# Designing a minibinder against an archease domain-containing protein

The target was an archease domain-containing protein from Methanoregulaceae.

Target sequence: MGFTELSHTADVKIQVSAPTLNALFSDAFEALMQVMYGKDRRGGTRREFTLHADNNESLLVDFLSEVLFISEVDGLVFSRADITICREELHAVLDGEPFDPSRHAGGTEVKGISYSGLSISHDTNGYMLDILLDV

Starting binder: DAFRALADDLYRLRRLSRLLSYYEKQYREAVSRSTGKRRLREVQKYQQKIRYIRKKMRRVMRELLRRLAAAQQ

Computed backbone of the complex, before any changes:
Amino acid sequence: MGFTELSHTADVKIQVSAPTLNALFSDAFEALMQVMYGKDRRGGTRREFTLHADNNESLLVDFLSEVLFISEVDGLVFSRADITICREELHAVLDGEPFDPSRHAGGTEVKGISYSGLSISHDTNGYMLDILLDV
Amino acid sequence: DAFRALADDLYRLRRLSRLLSYYEKQYREAVSRSTGKRRLREVQKYQQKIRYIRKKMRRVMRELLRRLAAAQQ
């Protein structure tokens, strides 16, 4: 798993590194869920969606925003995301469980995913993402 | 048991209210920007999410009110 939480004033900054774009999105998903709910997350309930965007940064923000939205609106905490990305189209199958205060209440309430300072870079060593969670 | 269900509804409404406020802010900012294809898609997206959040909040509110009415009997 290739992410690190970096200190920021009011918001949470996440840095992710991964060898592939798919792994970058998967690690960003994991980081969001750990910040919001911690590590004790289980499966049993599925949600599925497809997204389109003009570039990878927009696709990532839209992906994480949709995960956050479904999580908050449906009261679900996701443990797994199966992601397929092709030409700025993303298909995701999320697996999770109902929010359980005894296991999930200790995390950070995230309002949204910020475009501020967002970047995805790619070189011979892989992908790097800087992203800001609006808390 | 009844108190837990009430507490869960209140917690849920608080989270949804916070989420609603966020999307209302995003919507206002998107409407105020220059015209463009990306701006139009964002406005439409935020409107749909706001409607969905409000619908969900009404459902949770109805359950909350039902629990309170039952508790008075």

All structures and binding outcomes described here were computed, not measured.

## The first helix and the target's Glu109 and Val73

The first mutant changed the binder's Asp8 to Ser, Arg14 to Pro and Arg18 to Ile. Predicted binding was reduced. Both arginines had formed salt bridges with the target's loop residue Glu109, and neither replacement could do so, although Ile18 still lay against the target's Lys111. The binder's Arg15 lost its bridge to Glu109 too, while Ser8 only grazed the target. Lost charge pairing was a likely cause, and proline may also have strained the helix.

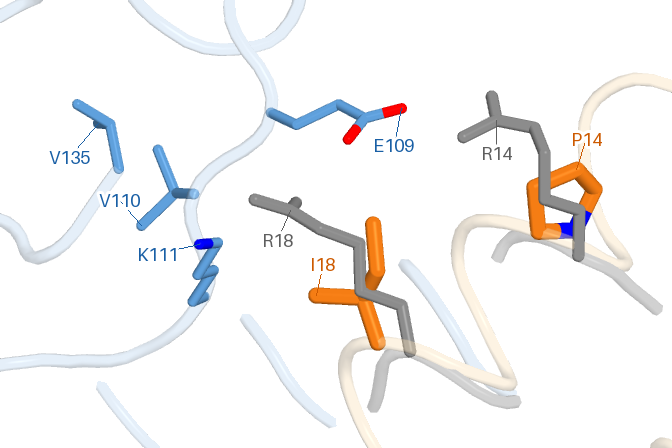
Arg18 to Ile and Arg14 to Pro near the target's Glu109 and Lys111, with old side chains in gray, new ones in orange and target residues in blue. These views use one predicted model apiece and draw its polar contacts as dashes; the text counts only contacts that most of the models share.

When the binder's Arg12 was changed to Tyr, predicted affinity held about steady. Each side chain donated a hydrogen bond to the backbone of the target's Val73, so a positive charge seemed unnecessary here. The substitution was not kept.

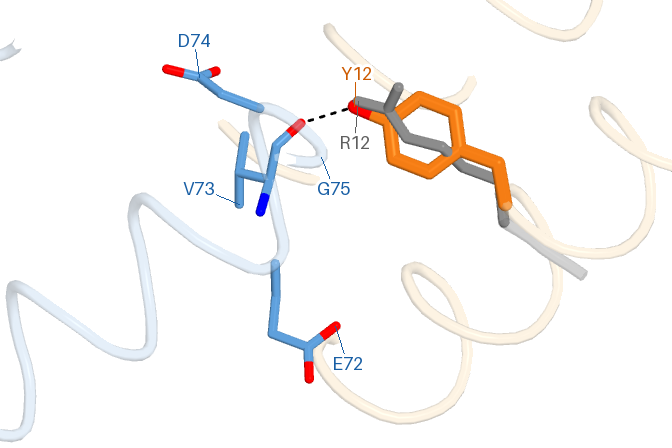
Arg12 to Tyr beside the target's Val73, Asp74 and Gly75.

Changing Arg15 to His, Arg18 to Gln and Tyr22 to Val made the binder far inferior, by prediction, to the best design so far. Arg15 had bridged the target's Glu72 and Glu109, Arg18 had paired with Glu109, and Tyr22 had rested on the target's Lys111 and Gly112. The mutant could not be placed reliably on the target. Shorter, largely uncharged side chains plausibly removed too much support at once.

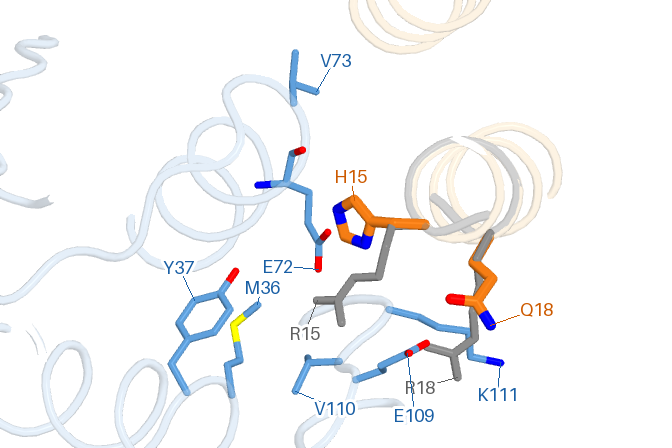
Arg15 to His and Arg18 to Gln, with the mutant laid onto the earlier pose near the target's Glu72, Glu109 and Lys111.

For the binder's Arg18 to Trp, Tyr22 to Phe and Arg38 to Val, the predicted outcome was a large loss of affinity. Trp18 and Phe22 still covered the target's Lys111, and position 38, in the second helix, made no lasting contact in either form. However, the target's Glu109 lost its salt bridges to both positions 18 and 15, which suggested that aromatic packing did not make up for those polar contacts.

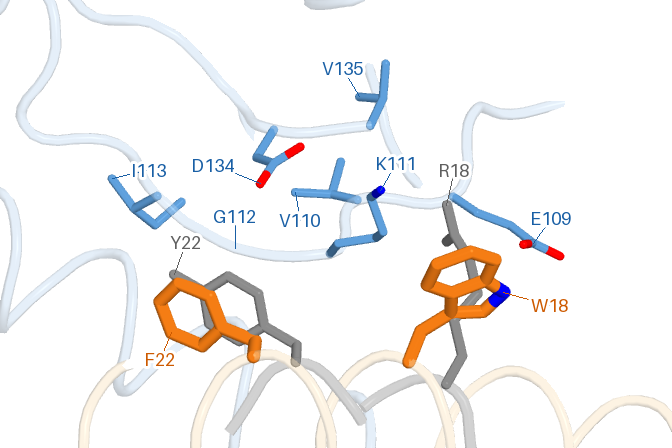
Tyr22 to Phe and Arg18 to Trp beside the target's Glu109, Lys111 and Gly112.

After the binder's Arg14 was changed to Gln, modelled binding was weaker. The salt bridge to the target's Glu109 disappeared, and nothing replaced it. Glutamine is comfortable in a helix, so this single substitution pointed to the charge pair itself as valuable.

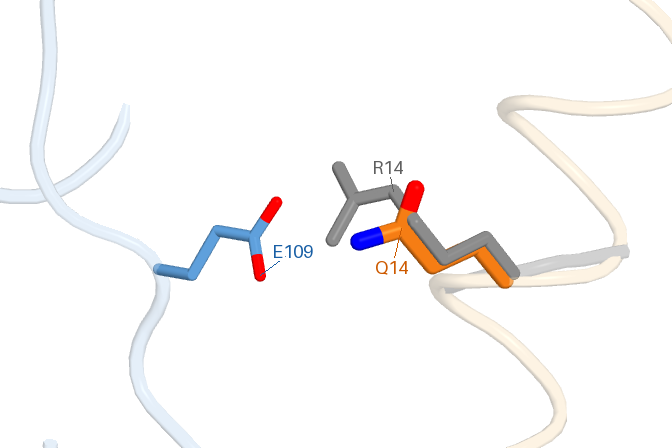
Arg14 to Gln beside the target's Glu109.

With Leu16 changed to Asn in the binder, computed affinity stayed about the same. Leucine had touched the target's Val73, whereas the polar asparagine found no stable partner. The binder also adopted a different pose, so this was uncertain evidence that the original contact was dispensable. Leu16 was retained.

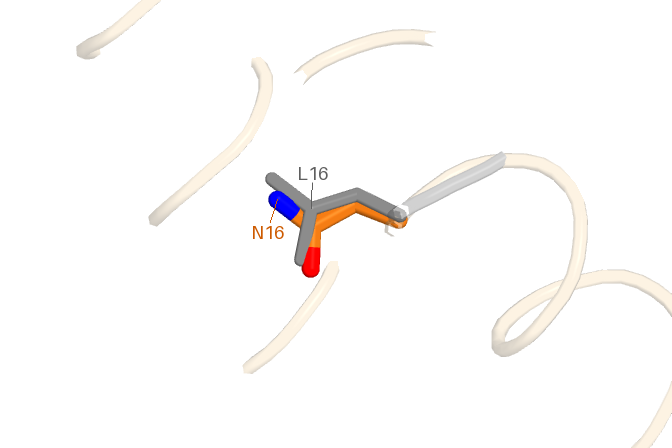
Leu16 to Asn, with the old binder laid onto the new pose and no target residue close enough to be drawn.

## Around the target's Glu72, Phe69 and Lys111

The combination of Arg15 to Lys, Tyr22 to Asp and Tyr52 to Glu was predicted to make an inferior binder. Lys15 paired with the target's Glu72 but not Glu109, where arginine's broad guanidinium group had served both. Asp22 hardly reached the target's Lys111, and Glu52 kept contact with the target's Phe69 but lost Val73. Any of these losses could have contributed.

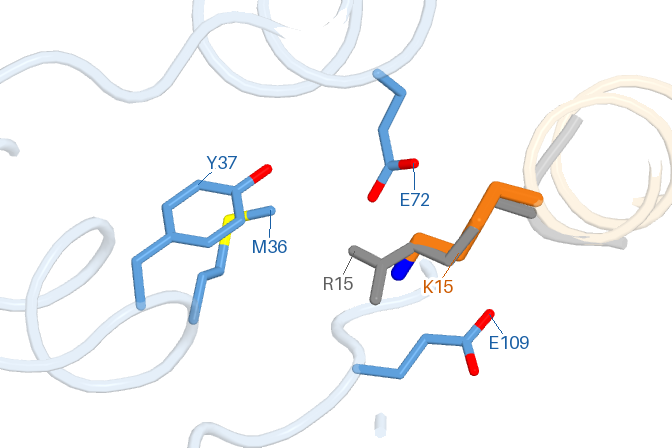
Arg15 to Lys near the target's Glu72 and Glu109.

The next mutant carried Leu16 to Tyr, Leu19 to Ala and Arg41 to Asp. The prediction was a steep loss of affinity. The binder's leucines had lain against the target's Val73 and Glu72, respectively, while Arg41 had no persistent contact. No dependable pose emerged. Enlarging one leucine and truncating the other may have spoiled the fit against the target's helix, but the cause could not be isolated.

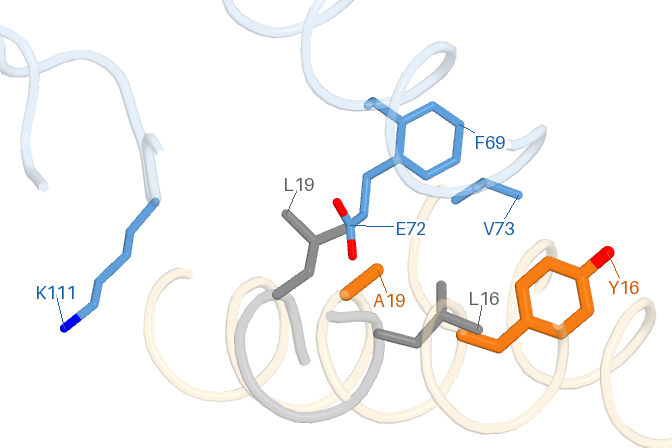
Leu19 to Ala and Leu16 to Tyr near the target's Phe69, Glu72 and Val73.

After the binder's Arg18 was changed to His, predicted binding improved. Arginine had paired with the target's Glu109, but at the price of bringing positive charge close to the target's Lys111. Histidine, usually neutral, hydrogen-bonded to Glu109 and nestled against both residues. It probably relieved repulsion while preserving a polar link, which Ile and Trp had not provided in earlier mutants.

Nearby, the binder's Leu19 gained contact with the target's Leu68, and Tyr22 formed a hydrogen bond to the target's Ser65, although Tyr11 left the target's Phe99. This became the best design so far, and His18 was carried forward.

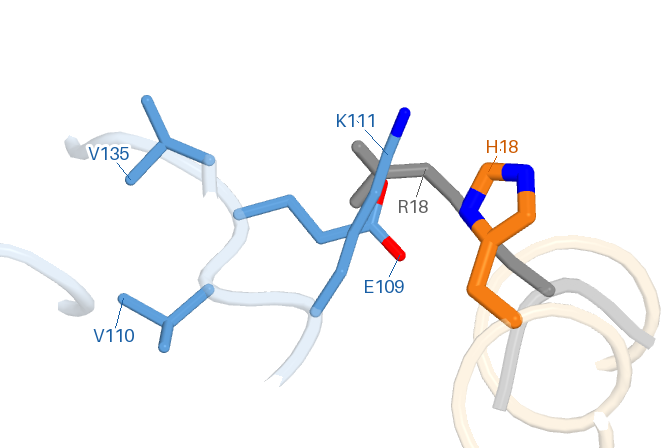
Arg18 to His beside the target's Glu109 and Lys111.

When Tyr22 to Phe, Glu42 to Arg and Lys49 to Phe were introduced into that binder, predicted affinity fell sharply. Without a hydroxyl, Phe22 lost the hydrogen bonds to the target's Ser65 and Ile113 backbone. Phe49 stayed on the target's Phe69 but gave up the salt bridge to Glu66, and the binder's Leu19 and Tyr23 came away from Phe69. Arg42 newly touched the target's Tyr115. The lost polar contacts were plausible causes, though their shares were unclear.

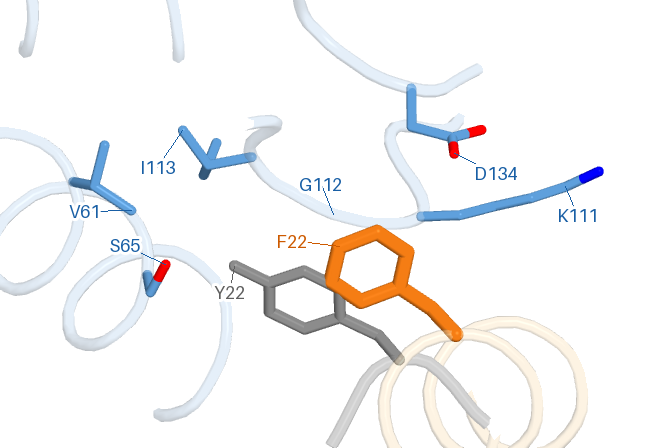
Tyr22 to Phe near the target's Ser65, Lys111, Gly112 and Ile113.

## Both helices and the target's acidic residues

Changing Gln48 to Arg left the binder roughly on par with the best design so far in predicted binding. Neither side chain engaged the target consistently. The binder's Arg15 lost its bridge to the target's Glu109 without an evident penalty, which the contacts did not explain. Gln48 stayed.

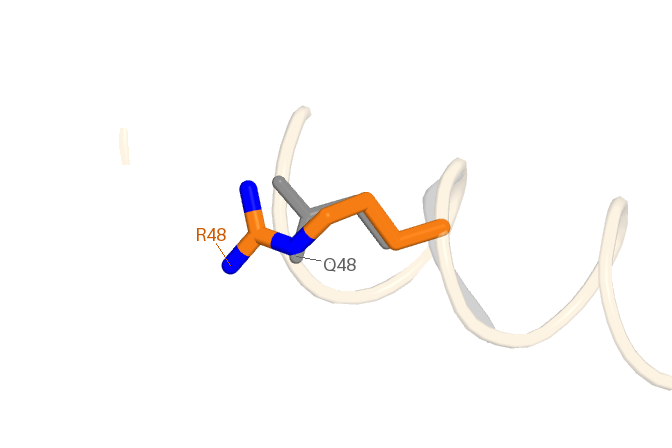
Gln48 to Arg, with no target residue close enough to be drawn.

For the binder's Lys49 to Phe alone, the computed outcome was a large loss of affinity. Lysine had done two jobs: its hydrocarbon stem lay on the target's Phe69, and its charged tip paired with the target's Glu66. Phenylalanine did only the first. The binder's Leu19 also separated from the target's Leu68 and Phe69, and Tyr22 lost its bond to Ser65, suggesting that the ring disturbed the neighboring fit as well.

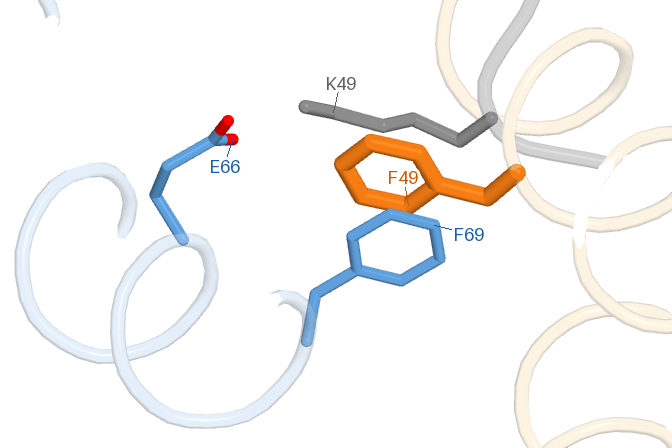
Lys49 to Phe beside the target's Glu66 and Phe69.

Following the change of the binder's Arg15 to Phe, predicted binding was greatly reduced. Arginine had lain against the target's Glu72 and Glu109 and formed salt bridges with both. The mutant had no credible pose, presumably because a nonpolar ring could satisfy neither carboxylate.

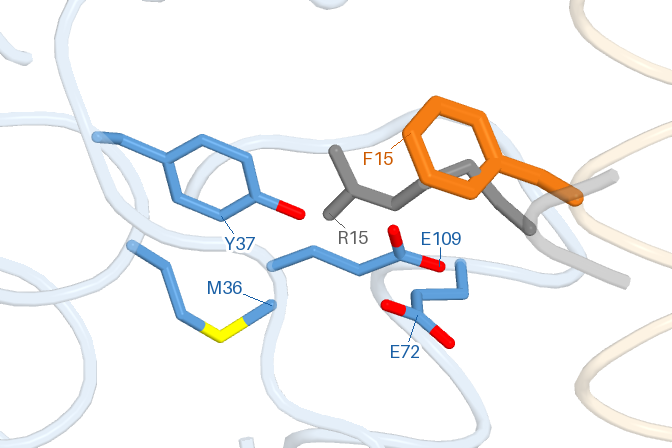
Arg15 to Phe near the target's Glu72 and Glu109.

When Asp8 to Leu, Arg41 to Gln and Glu42 to Arg entered the binder together, predicted affinity rose. Asp8 and Glu42 had lacked stable contacts. Leu8 now rested on the target's Pro101, and Arg42 formed a salt bridge with the target's Asp62. The binder's Tyr11 also returned to the target's Phe99, while position 41 remained unengaged. Added hydrophobic contact and a complementary charge were both reasonable explanations, but neither was tested alone. All three substitutions passed into the new best design so far.

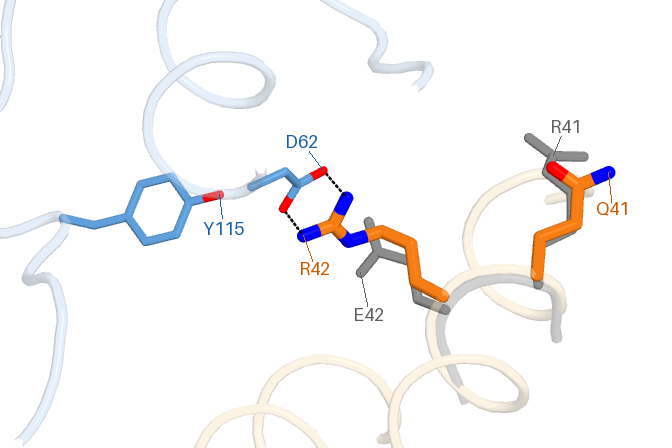
Glu42 to Arg and Arg41 to Gln near the target's Asp62 and Tyr115.

Leu19 to Ile, Tyr46 to Thr and Lys49 to Arg gave a binder predicted to be far inferior to that design. Ile19, which branches closer to the backbone than leucine, contacted the target's Glu72 instead of Leu68 and Phe69. Thr46 lost a faint contact with the target's Asp62. Arg49 preserved lysine's contacts, but the binder's Arg38 and Lys45 lost their salt bridges to the target's Asp54 and Asp62. The combination seemed to unsettle both helices at the interface.

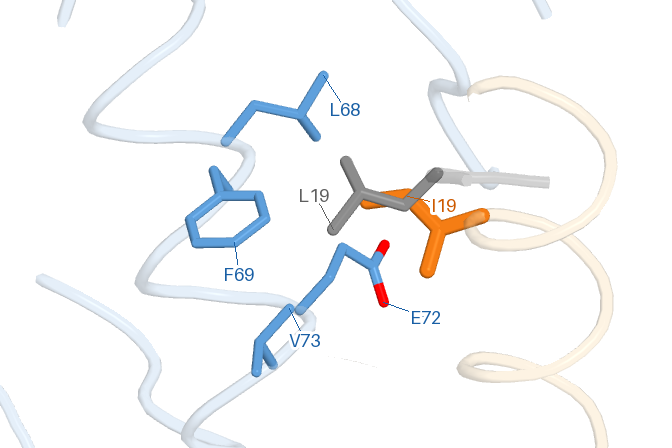
Leu19 to Ile among the target's Leu68, Phe69, Glu72 and Val73.

For the binder's Arg12 to His, Arg15 to Asp and Leu19 to Phe, the prediction was a severe loss of affinity. The original residues had bonded to the target's Val73 backbone, bridged its Glu72 and Glu109, and covered its Leu68 and Phe69, respectively. The mutant could not be positioned with confidence. Asp15 would have faced like charges and Phe19 might have crowded the site, although their effects were not separated.

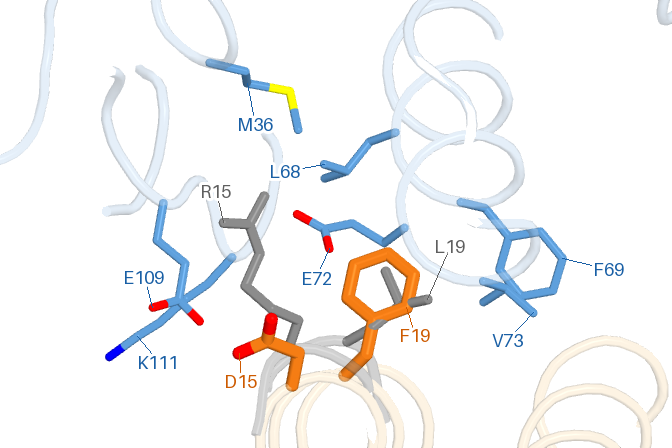
Leu19 to Phe and Arg15 to Asp near the target's Leu68, Phe69, Glu72 and Glu109.

## What the target wants from a binder

The best design overall combined Asp8 to Leu, Arg18 to His, Arg41 to Gln and Glu42 to Arg. It had a confidently modelled interface and was predicted to bind far better than the starting binder.

Final binder: DAFRALALDLYRLRRLSHLLSYYEKQYREAVSRSTGKRRLQRVQKYQQKIRYIRKKMRRVMRELLRRLAAAQQ

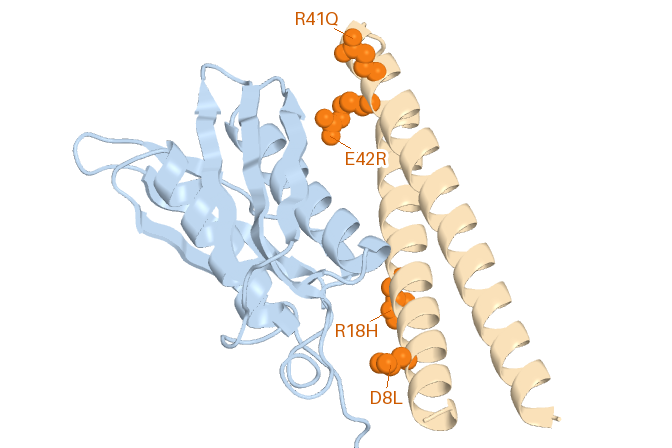
The final complex, with the target in pale blue, the binder in pale orange and the side chains that differ from the start as orange spheres.

The predictions favored positive side chains opposite the target's acidic residues. The clearest cases were the binder's Arg14 at Glu109, Arg15 between Glu72 and Glu109, and Lys49 at Glu66. Its Arg38, Arg42 and Lys45 extended this pattern to the target's Asp54 and Asp62, with less direct evidence. At binder position 18, beside the target's Lys111, histidine was preferred to arginine, apparently as a hydrogen-bonding partner with little charge.

The favored design also covered the target's Leu68, Phe69 and Val73, chiefly with its Leu19, Tyr23, Tyr52 and Ile53. Its Leu8 and Tyr11 lay on the target's Pro101 and Phe99, and its Tyr22 hydroxyl reached the target's Ser65 and Ile113 backbone. Binder position 12 accepted either Arg or Tyr as a hydrogen-bond donor, and position 48 accepted Gln or Arg.

The predictions argued against removing the charge at binder position 14 or placing phenylalanine at 15 or 49. They also favored leaving Leu19 and Tyr22 intact, though more tentatively, since those residues were replaced only in combination with others.